# Editing a minibinder against a bacterial tetratricopeptide repeat protein

The starting design was a helical minibinder of 93 residues, modelled against a bacterial tetratricopeptide repeat protein.

Target sequence: MKRMAILYGFLIGFVFLTGCTNKHYKNHYDLGKWYSDKGLVNEAILEFKAATRSDPNQYEAHLQLAIAYTKKGWYEYAIKEAETAFDLHPSDETYKLIQVIRDKRSLLPFEESINAEK

Starting binder: DDDDDDEEILFMLRRAARAIIYYLERKQGGGGASTLYALFDAEDLDEADREVYDDYSYDELIKLLRLVAQAVSGTDNPVLKKLLKILMAAASQ

Modelled complex:
Amino acid sequence: MKRMAILYGFLIGFVFLTGCTNKHYKNHYDLGKWYSDKGLVNEAILEFKAATRSDPNQYEAHLQLAIAYTKKGWYEYAIKEAETAFDLHPSDETYKLIQVIRDKRSLLPFEESINAEK
Amino acid sequence: DDDDDDEEILFMLRRAARAIIYYLERKQGGGGASTLYALFDAEDLDEADREVYDDYSYDELIKLLRLVAQAVSGTDNPVLKKLLKILMAAASQ
Repeated sequence: MKRMAILYGFLIGFVFLTGCTNKHYKNHYDLGKWYSDKGLVNEAILEFKAATRSDPNQYEAHLQLAIAYTKKGWYEYAIKEAETAFDLHPSDETYKLIQVIRDKRSLLPFEESINAEK
Repeated sequence: DDDDDDEEILFMLRRAARAIIYYLERKQGGGGASTLYALFDAEDLDEADREVYDDYSYDELIKLLRLVAQAVSGTDNPVLKKLLKILMAAASQ
């Protein structure tokens, strides 16, 4: 805020019209992918969740969120997001992701499976 | 440019601060991180995101801090460097 205000002088009307909006960082989806590539799964989840709140119809964000939840072992959340991605974009990729997640969930030790809300 | 980079780095610092605050509250029984809340303006938690913040391990926090430190090292902004130092000191408790 203060640093943007420093850029606004007497000519602020012209500069204000030409360039200060919407440029503070990459969108949530791009940032989520960046965190995912760095192995920061929790941060990726937070950014992909923000991406799905901003655009609930962006299937790629739901797909990436499902993958990130799978890495956490949160298979119930992962299945829900993978199903949403498939509903938005039916394809071999989105279908097979659902099956991969179901297979991983079926391998959980019994003790863990009875406590899984995620 | 430089202002855009600094804004992104500040956003990353505020995200990291929130993760550390919630980690410290779990370890110290709550209420122990009020100064960090104010300093990093970290009060904008979406309740739906709490489950993710509650799942941070120490190792994940260190990975996050290392990444943020790399980003800060690419800037000349002394305020961002000072904020990083404060955050790293808090995580060392």

The binder met the target mainly through helices 1, 3 and 4. On helix 1, F11 lay against target Y25, L31 and E47, M12 rested on target W34, and R15 formed a salt bridge with target E47. On helix 3, V52 sat among target N42, I45, L46 and W74, with Y53 also touching target L46. Nearby, binder D46, D49 and D55 paired with the target's basic residues K49, R53 and K72. On helix 4, L67 nestled against target W34, Y35, K38 and L40.

All structures and effects here were computed, not measured, by comparing how a structure prediction model rated each interface. Each candidate was made from, and compared with, the best design so far, called the template.

## R15→K and A48→M

With R15→K and A48→M, predicted affinity fell sharply. The lysine in helix 1 kept the salt bridge to target E47, and the methionine in helix 3 kept the backbone hydrogen bond to target K49. The pose shifted, bringing binder K63 against target L40. These contacts do not explain the loss, and the template stayed unchanged.

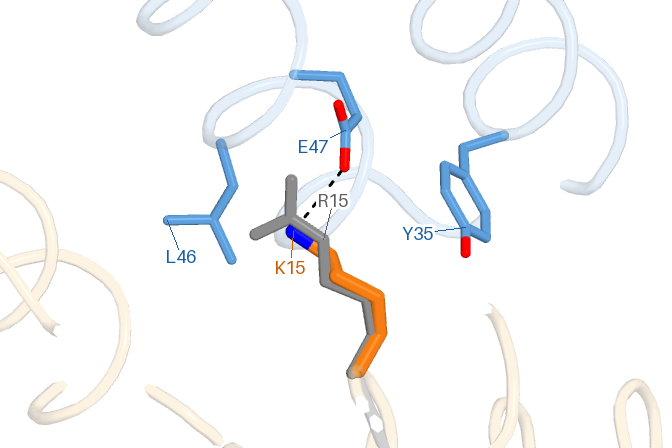
R15→K near target Y35, L46 and E47, with the old binder overlaid on the new pose; old side chains are gray, new ones orange and target residues blue. Dashes in these pictures mark polar contacts in a single prediction; some don't hold up in repeat predictions, and the text doesn't count them.

## D49→Q and K63→L

Combining D49→Q and K63→L made the modelled interaction much weaker, and the binder could no longer be placed reliably. D49 had touched target L46 and formed salt bridges with target K49 and R53, whereas K63 had only grazed target L40. Neutral glutamine cannot form those bridges, a plausible cause, although neither edit was tested alone. Both were discarded.

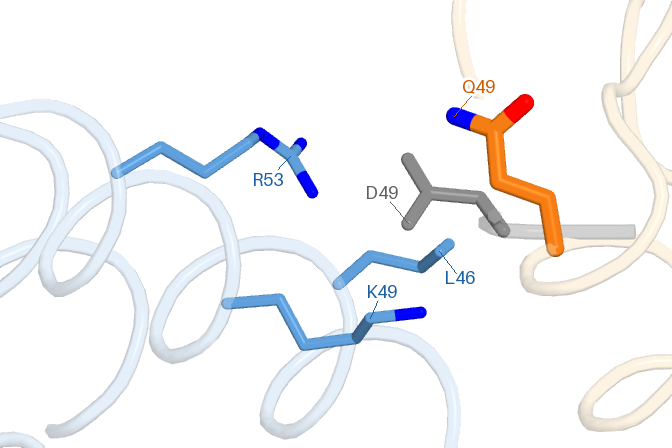
D49→Q overlaid on the earlier pose, beside target L46, K49 and R53.

## Y53→E and D55→Q

The modelled interface deteriorated badly under Y53→E and D55→Q, leaving no dependable pose. Y53 had covered target L46, while D55 had paired with target K72 and leaned on target W74. Putting a charge beside a leucine and removing one beside a lysine could each have been costly. The template was retained.

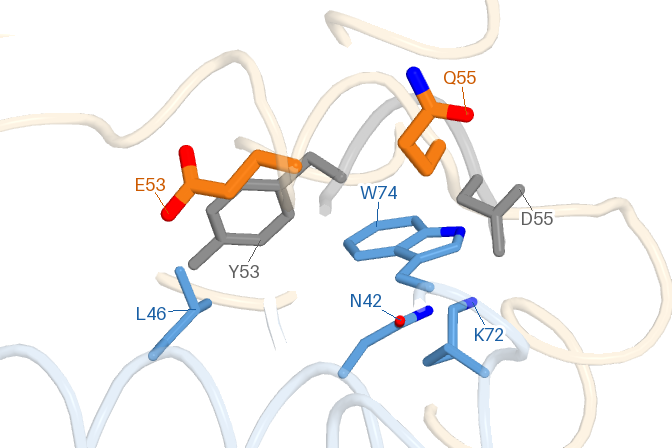
Y53→E and D55→Q with target N42, L46, K72 and W74.

## E8→T and M12→N

E8→T and M12→N left predicted affinity about level. Position 8 lost its faint touch on target K26, and position 12 traded packing against target W34 for a hydrogen bond to target Y35. In the shifted pose, binder L13 and R14 reached target F14, but binder D46 and D49 lost salt bridges to target R53 and K49, respectively. Gains and losses may have cancelled, and the edits were not kept.

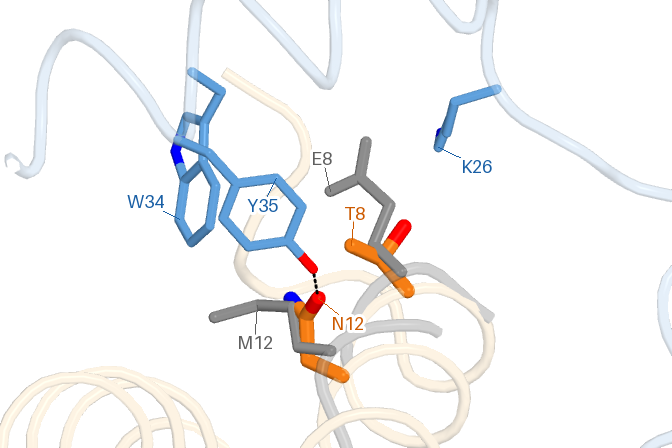
E8→T and M12→N near target K26, W34 and Y35, with the old binder overlaid on the new pose.

## A48→D

On its own, A48→D made the modelled interaction stronger. The backbone hydrogen bond to target K49 persisted, and a shift in pose brought binder K63 against target L40. That contact had also appeared in the much weaker A48→M candidate, so it is an unconvincing explanation. More plausibly, an extra negative charge suited the basic patch around target K49 and R53, although no new salt bridge appeared at this stage. This candidate became the template.

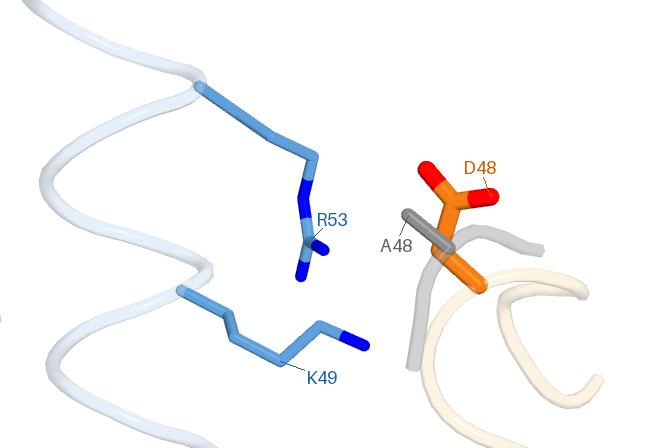
A48→D beside target K49 and R53.

## D5→R and L10→A

After D5→R and L10→A, the modelled interface was essentially no better or worse. Neither helix 1 position had a stable target contact before or after. As the pose moved, binder E8 gained a hydrogen bond to target Y25, while binder R15 approached the like-charged target R53, perhaps offsetting it. The template stood.

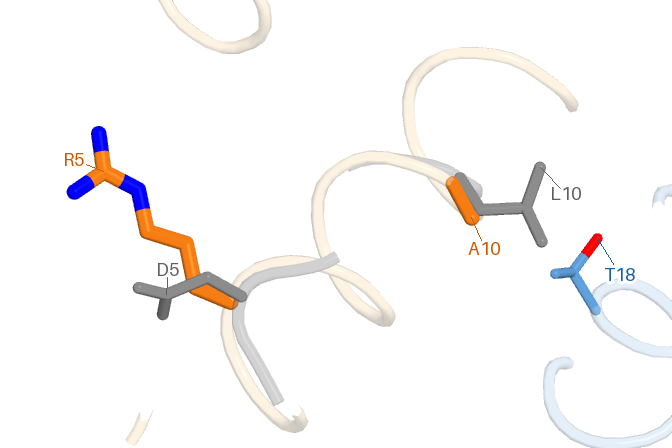
D5→R and L10→A with target T18, the old binder overlaid on the new pose.

## D3→W and D41→Y

Introducing D3→W and D41→Y made little difference to predicted affinity. Neither aspartate had engaged the target consistently. In a shifted pose, the tryptophan on helix 1 reached target L31 and W34, and the loop tyrosine met target F16. Aromatic rings suit such nonpolar surfaces, yet added contact did not amount to a better interface, and both edits were dropped.

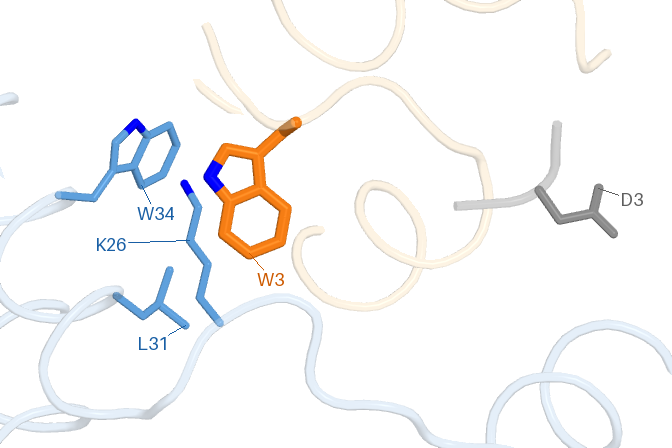
D3→W near target K26, L31 and W34, with the old binder overlaid on the new pose.

## L39→V and D55→E

The pair L39→V and D55→E weakened the modelled interaction. Position 39, in helix 2, had no lasting target contact in either form. E55 still touched target K72 and W74, but the pose shifted and the salt bridge to that lysine disappeared. The longer side chain may have misplaced the charge, though an effect of V39 within the binder cannot be excluded. Neither was adopted.

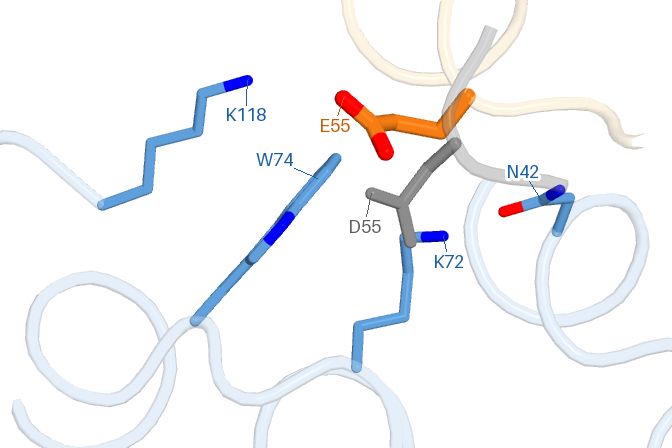
D55→E among target N42, K72, W74 and K118.

## D59→A

Predicted affinity fell with the single edit D59→A. Neither residue held a steady target contact from this spot in helix 4, so direct contacts offer no explanation. The pose did move, hinting at an indirect role for the aspartate, which stayed in the template.

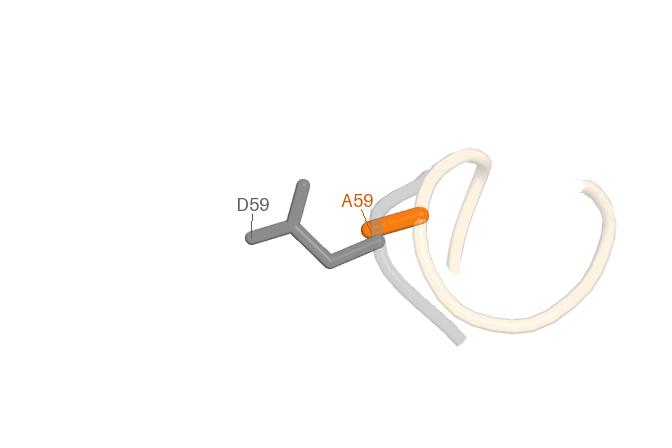
D59→A, with no target residue close enough to draw.

## E43→F and Y53→F

E43→F together with Y53→F caused a large deterioration of the modelled interface, and the binder's placement became uncertain. Binder E43, in a loop, had made no regular target contact, while Y53 had rested on target L46. Phenylalanine keeps the ring, so the lost hydroxyl or the newly hydrophobic loop might have been responsible. Both edits were set aside.

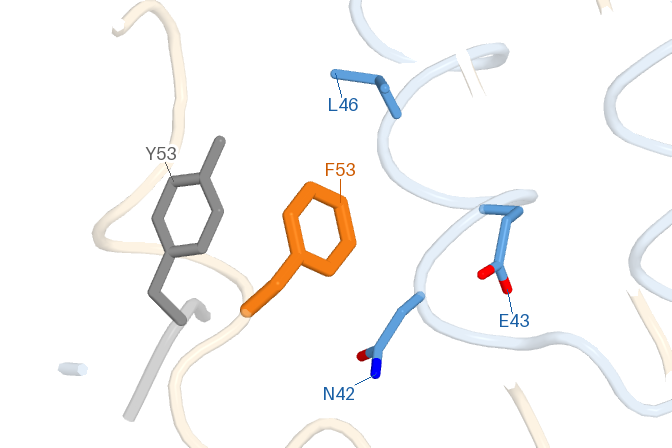
Y53→F near target N42, E43 and L46.

## F11→R and G30→E

The modelled interaction held roughly steady with F11→R and G30→E. F11 had lain against target L31, which arginine only brushed, and loop position 30 remained without a stable contact. The pose shifted, and binder E8 came away from target Y25. Position 11 apparently tolerated a long charged side chain here, but the template did not change.

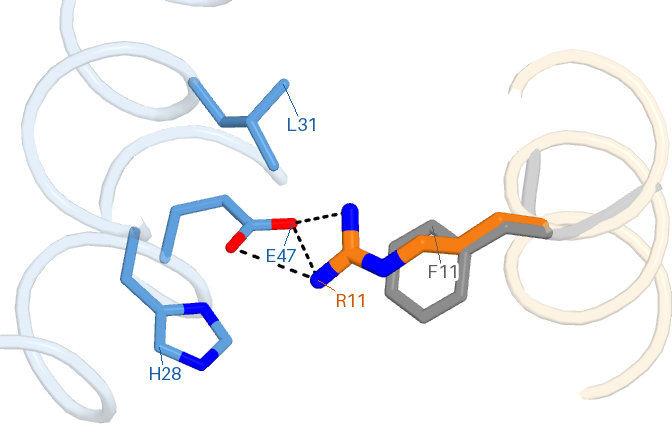
F11→R near target H28, L31 and E47, with the old binder overlaid on the new pose.

## M12→I and G29→N

With M12→I and G29→N, the modelled interface improved. Methionine had touched target W34, whereas isoleucine reached both that ring and target L31. Position 29 made no steady contact either way. Helix 1 settled differently, with binder E8 hydrogen-bonding to target Y25, L10 meeting target F14 and F11 meeting target N22. Meanwhile, binder D55 and K63 slipped off target W74 and L40, respectively. A branched hydrophobe probably fitted this patch well, though its share of the gain was not isolated. Both edits entered the template.

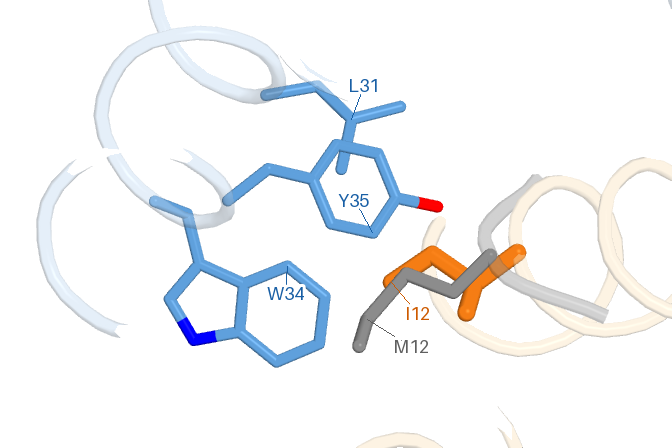
M12→I near target L31, W34 and Y35, with the old binder overlaid on the new pose.

## S57→T

S57→T had no appreciable effect on predicted affinity. This loop position lacked a consistent target contact with or without the extra methyl group, and serine was retained.

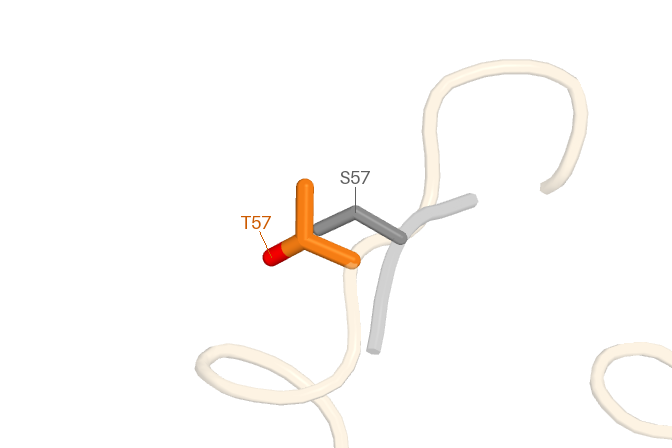
S57→T, with no target residue within drawing range.

## D54→E and E60→L

Predicted affinity rose when D54→E and E60→L were combined. Position 54 had no steady contact before or after. E60 had skimmed target L40 and N42, and leucine skimmed only the latter. Elsewhere, binder D55 regained target W74 and binder K63 hydrogen-bonded to the backbone of target G39, while binder I21 left target Y8. The benefit may therefore have come through neighboring residues. This candidate became the template.

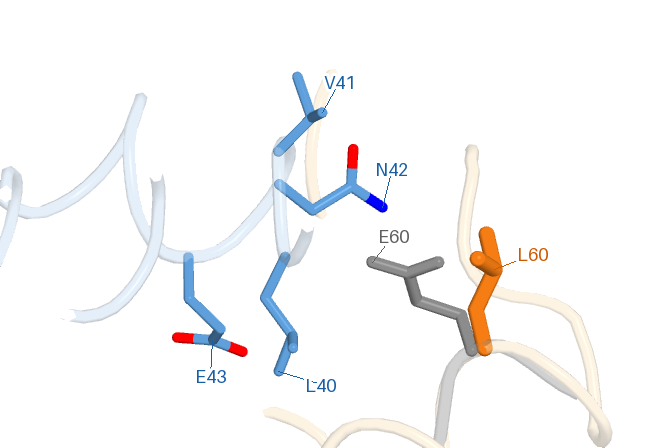
E60→L beside target L40, V41, N42 and E43.

## V52→I and D55→T

Under V52→I and D55→T, the modelled interaction became far weaker, with no trustworthy pose. V52 had fitted among target N42, I45, L46 and W74, where a larger side chain may have been crowded. Threonine also removed the charge that had paired D55 with target K72. Either change could have sufficed, and neither was kept.

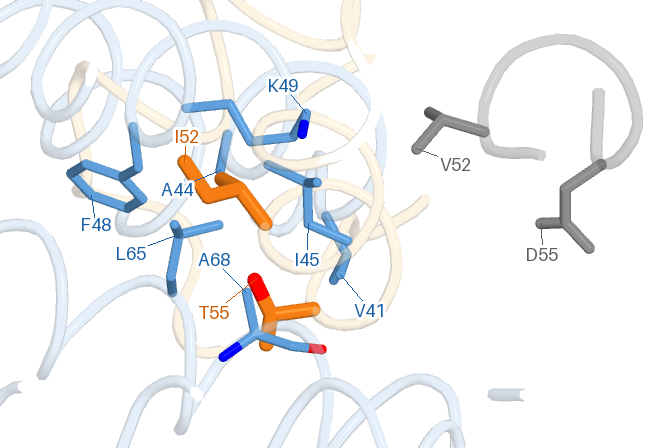
V52→I and D55→T overlaid on the earlier pose, with target V41, A44, I45, F48, K49, L65 and A68.

## F11→A and D44→E

The modelled interface deteriorated with F11→A and D44→E. F11 had spanned target N22, Y25, H28 and L31, but alanine reached only Y25. Loop residue D44 had held target R53 through a salt bridge and a backbone hydrogen bond, whereas glutamate hardly reached it. The pose shifted, exchanging several helix 1 contacts. Since arginine had been tolerated at position 11, lost bulk there or the lost bridge seems a likelier cause than lost aromaticity. The template stood.

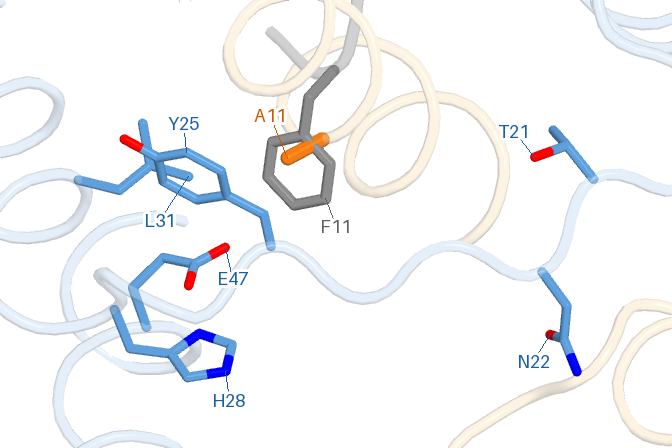
F11→A with target T21, N22, Y25, H28, L31 and E47.

## L67→I

L67→I left the modelled interaction much as it was. Isoleucine kept the helix 4 contacts with target W34, K38 and L40, losing only target Y35. Either hydrophobic shape seemed to serve, and leucine stayed.

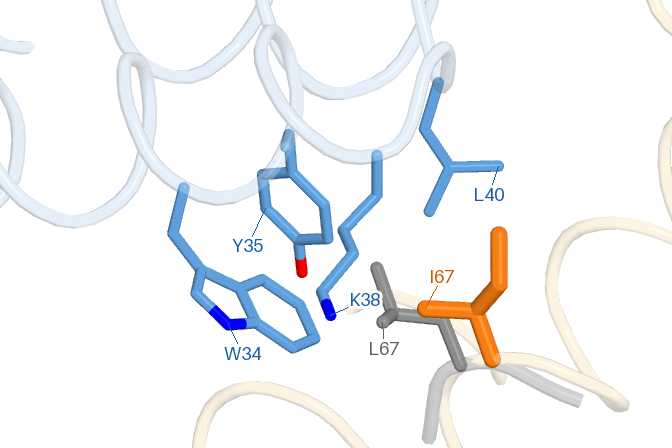
L67→I against target W34, Y35, K38 and L40.

## D5→A and I20→V

D5→A and I20→V lowered predicted affinity. Position 5 still had no stable contact, and valine, like isoleucine, touched target L11. However, binder L13 lost target F14 and binder A89 lost target L7. The smaller side chain may have loosened packing along the target's hydrophobic N-terminal helix, though the edits were not separated. Both were rejected.

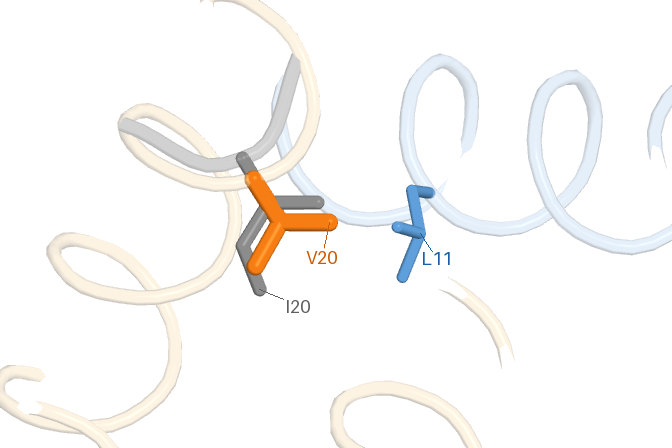
I20→V beside target L11.

## The final design

The best design overall was the D54→E and E60→L candidate, which also carried A48→D, M12→I and G29→N. Its predicted affinity was far above that of the starting design, and its interface was modelled with confidence.

Final binder: DDDDDDEEILFILRRAARAIIYYLERKQNGGGASTLYALFDAEDLDEDDREVYEDYSYDLLIKLLRLVAQAVSGTDNPVLKKLLKILMAAASQ

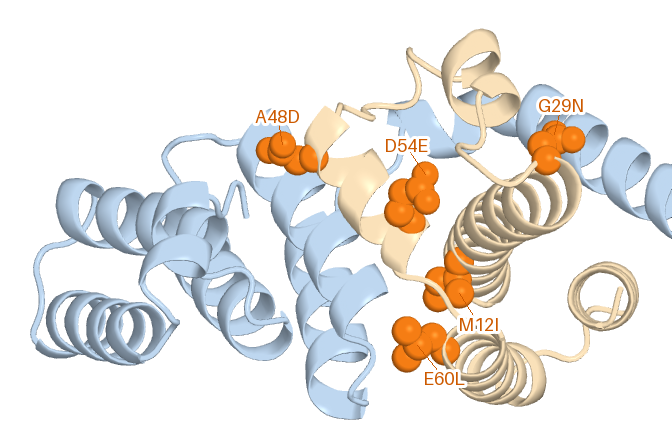
The final complex, with the target pale blue, the binder pale orange and side chains that differ from the start as orange spheres.

## What this target wants from a binder

The predictions favor acidic side chains facing the target's basic residues. In the final model, binder D44, D46, D48 and D49 engaged target K49 and R53 between them, E51 paired with target K118, and D55 with target K72. Beside these charges, they favor keeping the compact V52 against target I45, L46 and W74, and Y53 over target L46.

They also favor nonpolar cover for the surface around target L31, W34 and L40, supplied by a large side chain at binder position 11, isoleucine at 12 and leucine or isoleucine at 67. Binder R15 added a salt bridge to target E47. Along the target's N-terminal helix, hydrophobic binder residues including L13, I20, I21, F40, L83 and L87 covered target F10, L11, F14 and V15, with binder R14 providing hydrogen bonds.

The predictions argue against neutralizing binder D49 or D55, lengthening D44 or D55, enlarging V52, replacing Y53 or shrinking I20, although each warning comes from paired edits. They also favor keeping D59, whose replacement alone lowered predicted affinity even though it had no steady contact with the target.